The target is a bacterial DUF1499 domain-containing protein.

Target sequence: MLALTFLLTACSVNETIKTKATDDRLSPCPTSPNCVSSLSADKSHYVEPLKFNGTPEEAREKLISVIHSMKRAEIITAEIDYIHATFKSALFGFVDDVEFSFDDQRKVIDVRSASRTGYSDLGVNRKRVEEIRRRFMNL

Starting minibinder: NENEEEEEKEELEEKAEELKDMIIDTMILIIYYMELYEKNEGSPGAEAIEIILIILFFLLAILIYMLEEVEEKLQ

Here is the predicted structure of the unmutated complex.
């Protein structure tokens, strides 16, 4: 009786710790329309995550390749479960931040793409995520 | 020759896409300064913003003209 209860409690704690660790990397979008996120409950900010098969390590290398193939992109941080890249605009050098968080349980890469400044982006952040998804799925 | 013609077409297509990106970037900046103008209406800062907007609209017109010229060559 006591040994069985202890084992069940240990399993619950592990699952809780695992789930909490993945939520901290992608901040919610602000109210401005120049941010999209796969974790947003608001349709106006929502984009679908990237879906992957295989290992997170394989998906990570594939995503890095996609980012390197895109204009004016720079990878700032590349960790096992997180990638941060920047994209600069064509003429004035505005910076957009694109962040990816890998979730092996759901087999998805959560994504956030947001401009650092301004209010309207004319849909640029959404279009970027859709292009990244397109290239990622075609590899 | 045919290889040079294909390379020239690819260069023009890349230039057209870059011009489109520049046009979008310019439009985003125009929208930003238009909102900033509204917040500063009646102050000396508003006059400076008006001058910036005039320059940006002129730049936008130039970029659109350049894109039309490139697209005409692609036909």
């Amino acid at each position: 009786m006591l040994a069985l209860t202890f084992l069940l409690t240990a399993c619950s704690v592990n699952e809780t710790i695992k789930t909490k660790a993945t939520d901290d990397r992608l901040s919610p979008c602000p109210t401005s329309p120049n941010c999209v996120s796969s974790l947003s409950a608001d349709k106006s900010h929502y984009v679908e995550p990237l879906k992957f098969n295989g290992t997170p390590e394989e998906a990570r290398e594939k995503l890095i390749s996609v980012i390197h193939s895109m204009k004016r992109a720079e990878i700032i941080t590349a960790e096992i479960d997180y990638i941060h890249a920047t994209f600069k605009s064509a003429l004035f050098g505005f910076v957009d931040d694109v962040e990816f968080s890998f979730d092996d349980q759901r087999k998805v890469i959560d994504v956030r793409s947001a401009s650092r400044t301004g209010y309207s982006d004319l849909g640029v952040n959404r279009k970027r995520v859709e292009e990244i998804r397109r290239r990622f799925m075609n590899l | 020759n045919e290889n040079e013609e294909e390379e020239e077409k690819e260069e023009l297509e890349e230039k057209a896409e870059e011009l489109k990106d520049m046009i979008i970037d310019t439009m985003i900046l125009i929208i930003y300064y238009m909102e900033l103008y509204e917040k500063n209406e009646g102050s000396p800062g508003a006059e400076a913003i008006e001058i910036i907007l005039i320059i940006l609209f002129f730049l936008l017109a130039i970029l659109i003209y350049m894109l039309e010229e490139v697209e005409e060559k692609l036909q």

All structures and binding outcomes here are computed predictions; none has been measured experimentally.

The first variant makes the mutation D25N in the binder's first helix, and the modelled interface deteriorates sharply. In the starting design, D25 sits against a target loop, hydrogen bonding to S89 and to the backbone of A90, L91 and F92. Asparagine is nearly the same shape, but it is uncharged and swaps an acceptor oxygen for a donor NH2, probably a poor match for backbone NH groups. The binder adopts a different pose, with N25 bonded to the backbone of target S120.

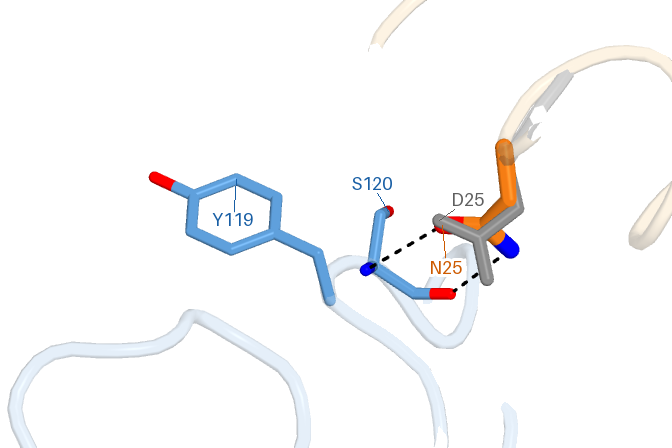
D25N near target Y119 and S120, with the old side chain in gray, the new one in orange and target residues in blue. Here and below, any dashes link polar atoms that lie close in one sampled model; the text counts only contacts that most of the models share.

Next come D25Y, M27Q and I28E together. The modelled interface deteriorates severely, and the binder cannot be placed reliably. Tyrosine puts a bulky ring where D25 meets the loop, while the other mutations put polar groups where M27 lies against target L122 and I28 against D121 and L122. The new glutamate might also repel D121, but the effects cannot be separated.

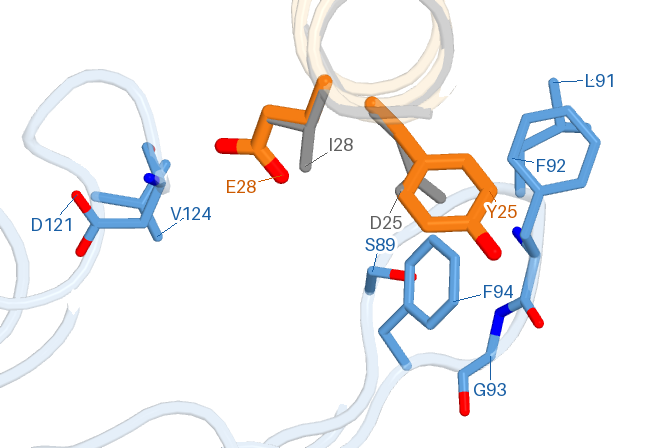
D25Y and I28E, with target S89, L91, F92, F94 and D121.

With E18D, L29K and L59Y, the modelled interface deteriorates greatly, leaving no dependable pose. In the starting design, E18 forms salt bridges with target K71 and R72, L29 rests on target F92 and F94, and L59, on the second helix, grazes L91 and F92. Burying a lysine's charge against phenylalanines is a plausible cost, though the other mutations may contribute.

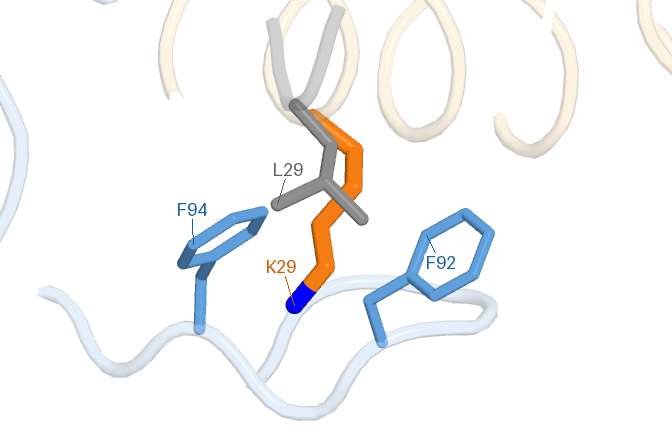
L29K beside target F92 and F94.

Combining E18D with T26M and L56V makes the modelled interface deteriorate. The shorter D18 keeps the salt bridge to target K71 but loses R72. M26 settles against target F92, which threonine only brushed, while V56 gives up leucine's faint contact with that ring. Binder I28 also picks up target F94. The added hydrophobic contacts apparently fail to offset the losses, although no single mutation can be blamed.

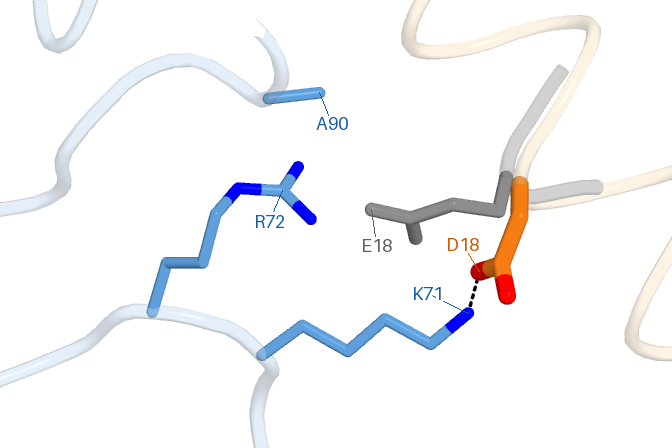
E18D with target K71, R72 and A90.

D25T is tried alone, and the modelled interface deteriorates badly, with no trustworthy placement of the binder. Threonine can hydrogen bond, but its hydroxyl sits on a short, branched side chain. It probably cannot span target S89 and the A90 to F92 backbone as the aspartate's carboxylate does.

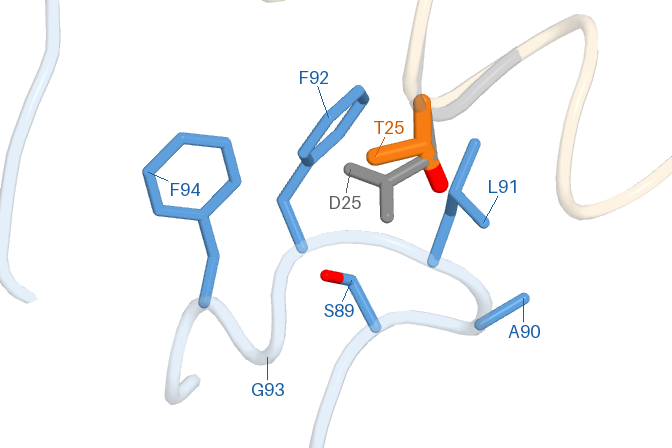
D25T and the target stretch from S89 to F94.

The following variant carries M22I, D25W and T26Y. The modelled interface deteriorates steeply, and the pose becomes uncertain. All of these positions face the same target loop, with M22 lying on L91 and T26 skimming L91 and F92. Large rings may crowd it, though the single mutations at position 25 suggest that losing the aspartate could be enough.

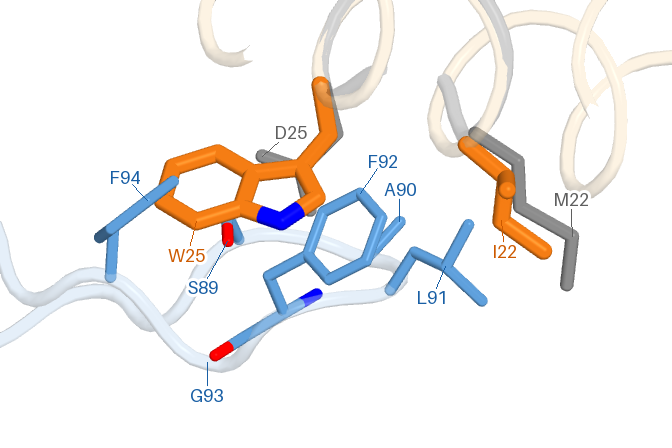
D25W and M22I, with target residues S89 to F94.

When E18Q, L29N and E35D are introduced, the modelled interface deteriorates heavily and no credible pose emerges. Glutamine removes the charge that pairs with target K71 and R72, asparagine offers a small polar group to F92 and F94, and aspartate shortens a side chain that only just reaches target Y119. Losing hydrophobic cover for the phenylalanines is a reasonable suspect, but is not tested alone.

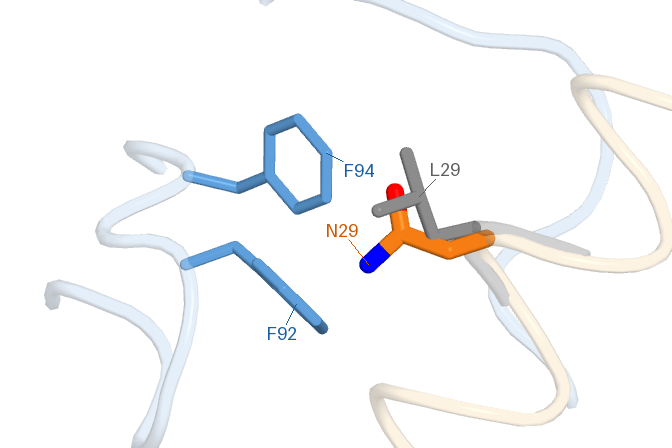
L29N next to target F92 and F94.

E18L on its own leaves the modelled interface about as good as before, and the starting design remains the running best. The salt bridges to target K71 and R72 disappear, leaving leucine in glancing contact with R72 and A90, and binder D25 loses its bond to the A90 backbone. The charge at position 18 thus seems dispensable, perhaps because binder D21 also pairs with R72. That makes position 18 a less likely cause of the earlier setbacks.

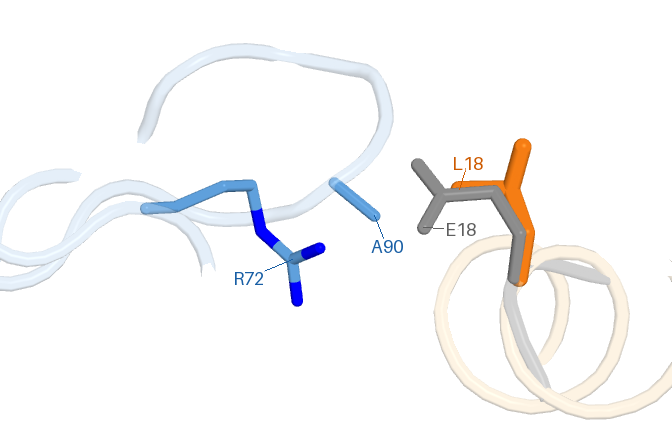
E18L with target R72 and A90.

Under L29Y, the modelled interface deteriorates. Tyrosine lies against target F92 and F94 just as leucine does, so the contacts alone do not explain the result. A rigid ring with a polar tip may simply fit this nonpolar patch less comfortably.

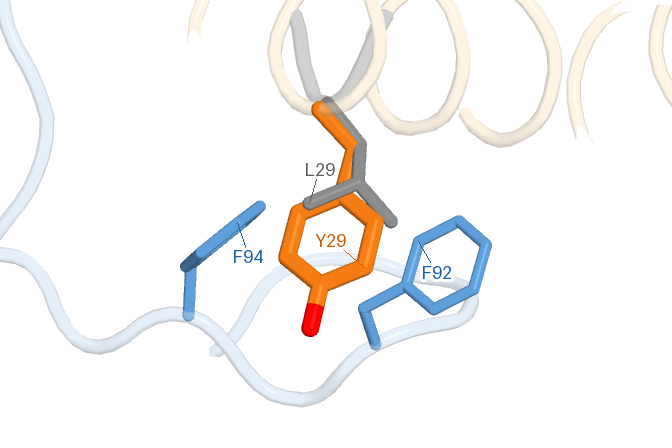
L29Y alongside target F92 and F94.

The modelled interface deteriorates with M22V. Valine still touches target L91, but binder D25 loses its hydrogen bond to the A90 backbone. E18L sheds that same bond at no evident cost, so it is unlikely to be the whole explanation. The short, branched valine may cover L91 less well than methionine, and it is also less suited to a helix.

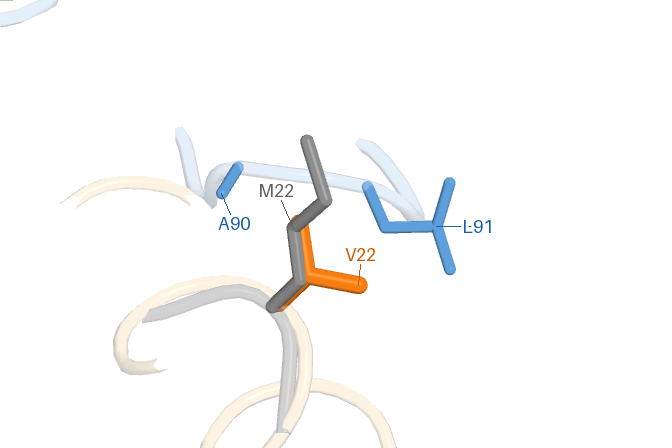
M22V near target A90 and L91.

M22F, at the same position, leaves the modelled interface essentially level with the running best. The ring keeps the contact with target L91 and extends to A90, while binder E18 loses its salt bridges to K71 and R72. Taken with the valine result, this suggests that position 22 needs a nonpolar side chain with some reach. The variant is not carried forward.

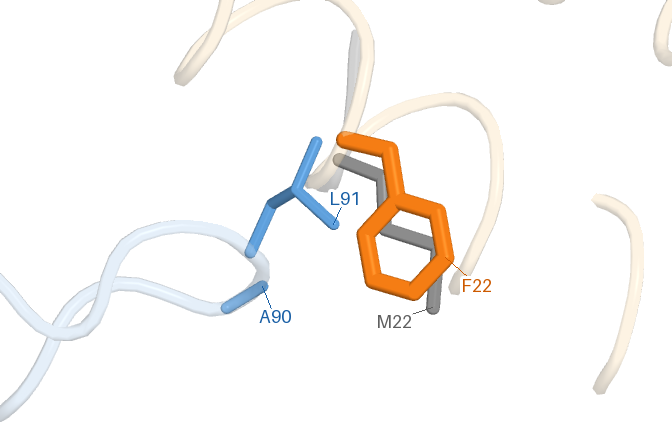
M22F near target A90 and L91.

With L29M the modelled interface improves, and this variant becomes the running best. Methionine contacts the same target residues as leucine, F92 and F94, and the neighboring binder I28 now reaches F94 too. An unbranched, flexible side chain can plausibly mold itself to the rings better than leucine or tyrosine, while remaining nonpolar, unlike lysine or asparagine. The I28 contact also appears in the poorer variant containing T26M, so it does not guarantee a gain.

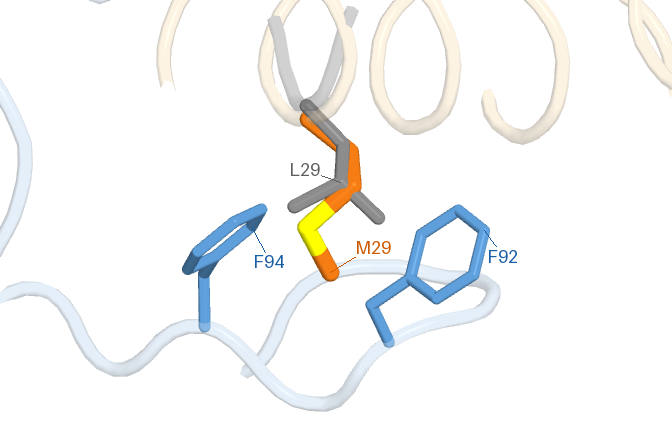
L29M with target F92 and F94.

Onto that design go E17A, D21N and Y32L, and the modelled interface deteriorates drastically. In the running best, D21 forms a salt bridge with target R72, while E17 and Y32 only graze K71 and G118, respectively. The binder now takes another pose: N21 bonds to the backbone of target S120 and lies against D121 and L122, A17 brushes L122, and L32 has no stable partner. D21N removes the most substantial of the old contacts, making it the likeliest cause, though it is not isolated.

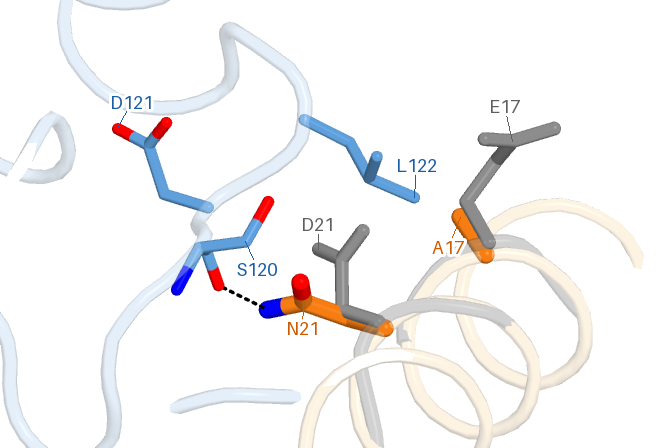
D21N and E17A, with target S120, D121 and L122.

The single mutation D25S makes the modelled interface deteriorate profoundly, leaving the binder without a well-defined position. Serine is too small for crowding to be a likely problem, but it lacks the charge and reach with which D25 engages target S89 and the adjacent backbone. Alongside asparagine and threonine, it suggests that the loop needs the carboxylate itself.

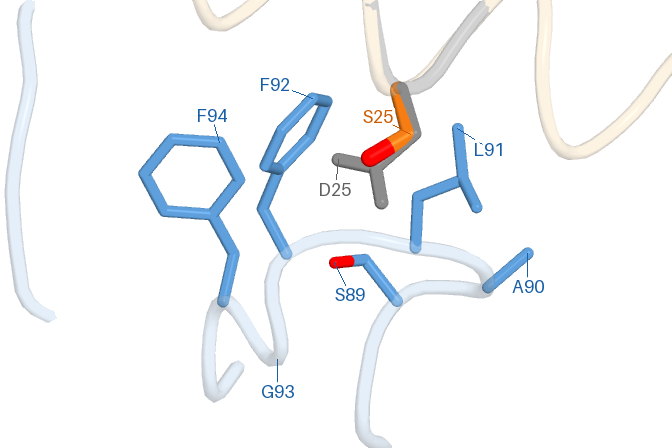
D25S beside target residues S89 to F94.

I28R, Y33L and E41P are made together; the modelled interface improves, and all three pass into the running best. Arginine retains isoleucine's contacts with target F94, D121 and L122, and adds a salt bridge to D96 and a hydrogen bond to S115, both on target strands. Its aliphatic stem can stand in for isoleucine while its charged tip reaches polar partners, despite the like charge of target R128 nearby. Binder positions 33 and 41, the latter in a loop, make no lasting target contact before or after. I28R is therefore the probable source of the gain, though the others could act through the binder's fold.

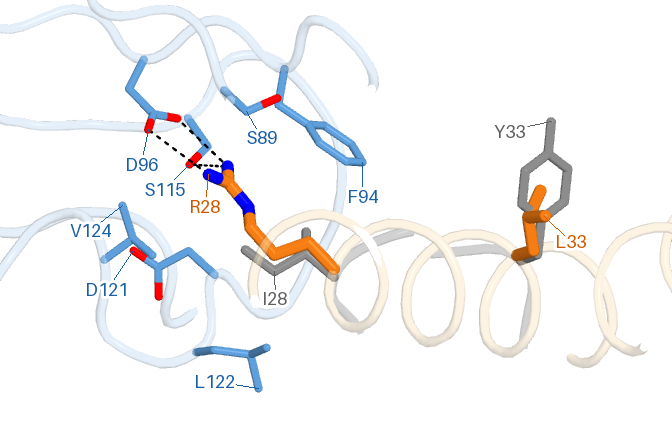
I28R and Y33L, with target F94, D96, S115, D121 and L122.

K9R makes no appreciable difference to the modelled interface and is not kept. Neither lysine nor arginine holds a contact with the target from this early part of the first helix, and the swap preserves the charge.

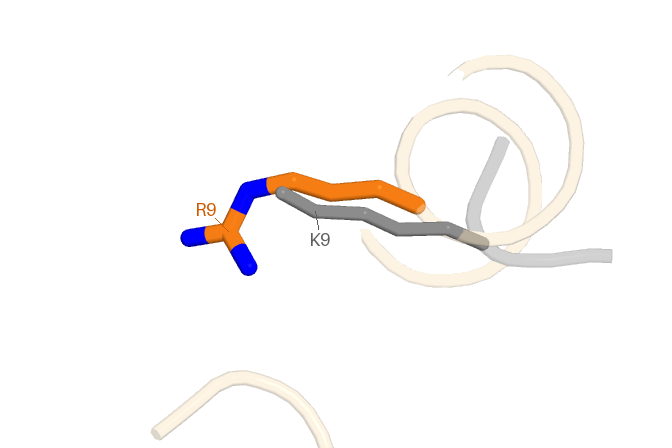
K9R, with no target residue near enough to be drawn.

With E17L, E18L and D21N, the modelled interface deteriorates dramatically, and no reliable pose is found. In the running best, E18 and D21 both form salt bridges with target K71 and R72, and E17 lightly touches K71. These mutations neutralize that whole acidic cluster. E18L alone is tolerated in the starting design, whereas both variants containing D21N fare very poorly, which points to D21 or to the cluster's overall charge.

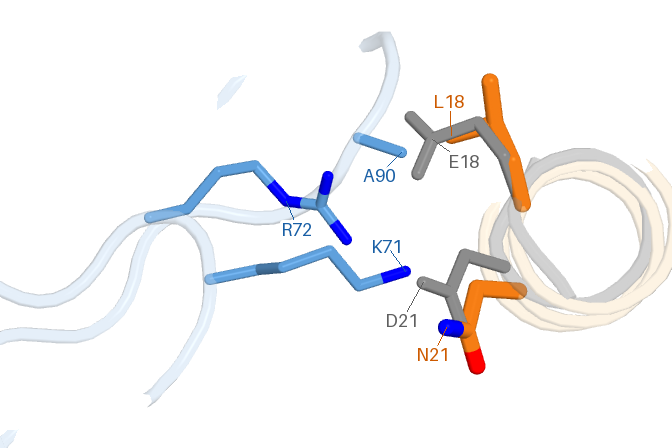
D21N and E18L, with target K71, R72 and A90.

The best design overall carries I28R, L29M, Y33L and E41P. Its modelled interface improves on that of the start and is predicted with confidence.

Final sequence: NENEEEEEKEELEEKAEELKDMIIDTMRMIIYLMELYEKNPGSPGAEAIEIILIILFFLLAILIYMLEEVEEKLQ

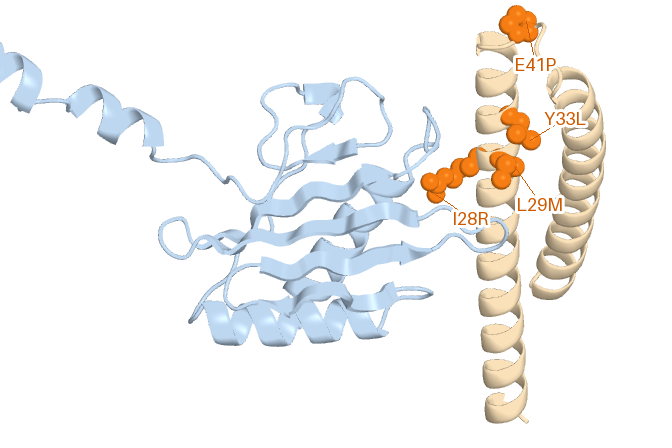
The final complex, with the target in pale blue, the binder in pale orange and side chains that differ from the start as orange spheres.

For this target, the predictions favor a binder whose first helix presents an aspartate at position 25 to S89 and the A90 to F92 backbone. Every replacement tried there, even the similar asparagine, goes with a large loss in predicted binding. Around it they favor nonpolar side chains: methionine or phenylalanine at 22 against target L91, and methionine at 29 against F92 and F94. Binder M27 and I31 cover target L122, while Y32, E35 and L56 meet G118, Y119 and F92, respectively, though none of these is tested alone.

The predictions also favor acidic side chains facing target K71 and R72, with D21 apparently mattering more than E18, and an arginine at 28 that combines nonpolar contact with bonds to target D96 and S115. They argue against valine at 22, tyrosine at 29 and any replacement of D25. Less firmly, because these mutations come only in combinations, they also argue against lysine or asparagine at 29, glutamate at 28 and stripping the negative charge around position 21.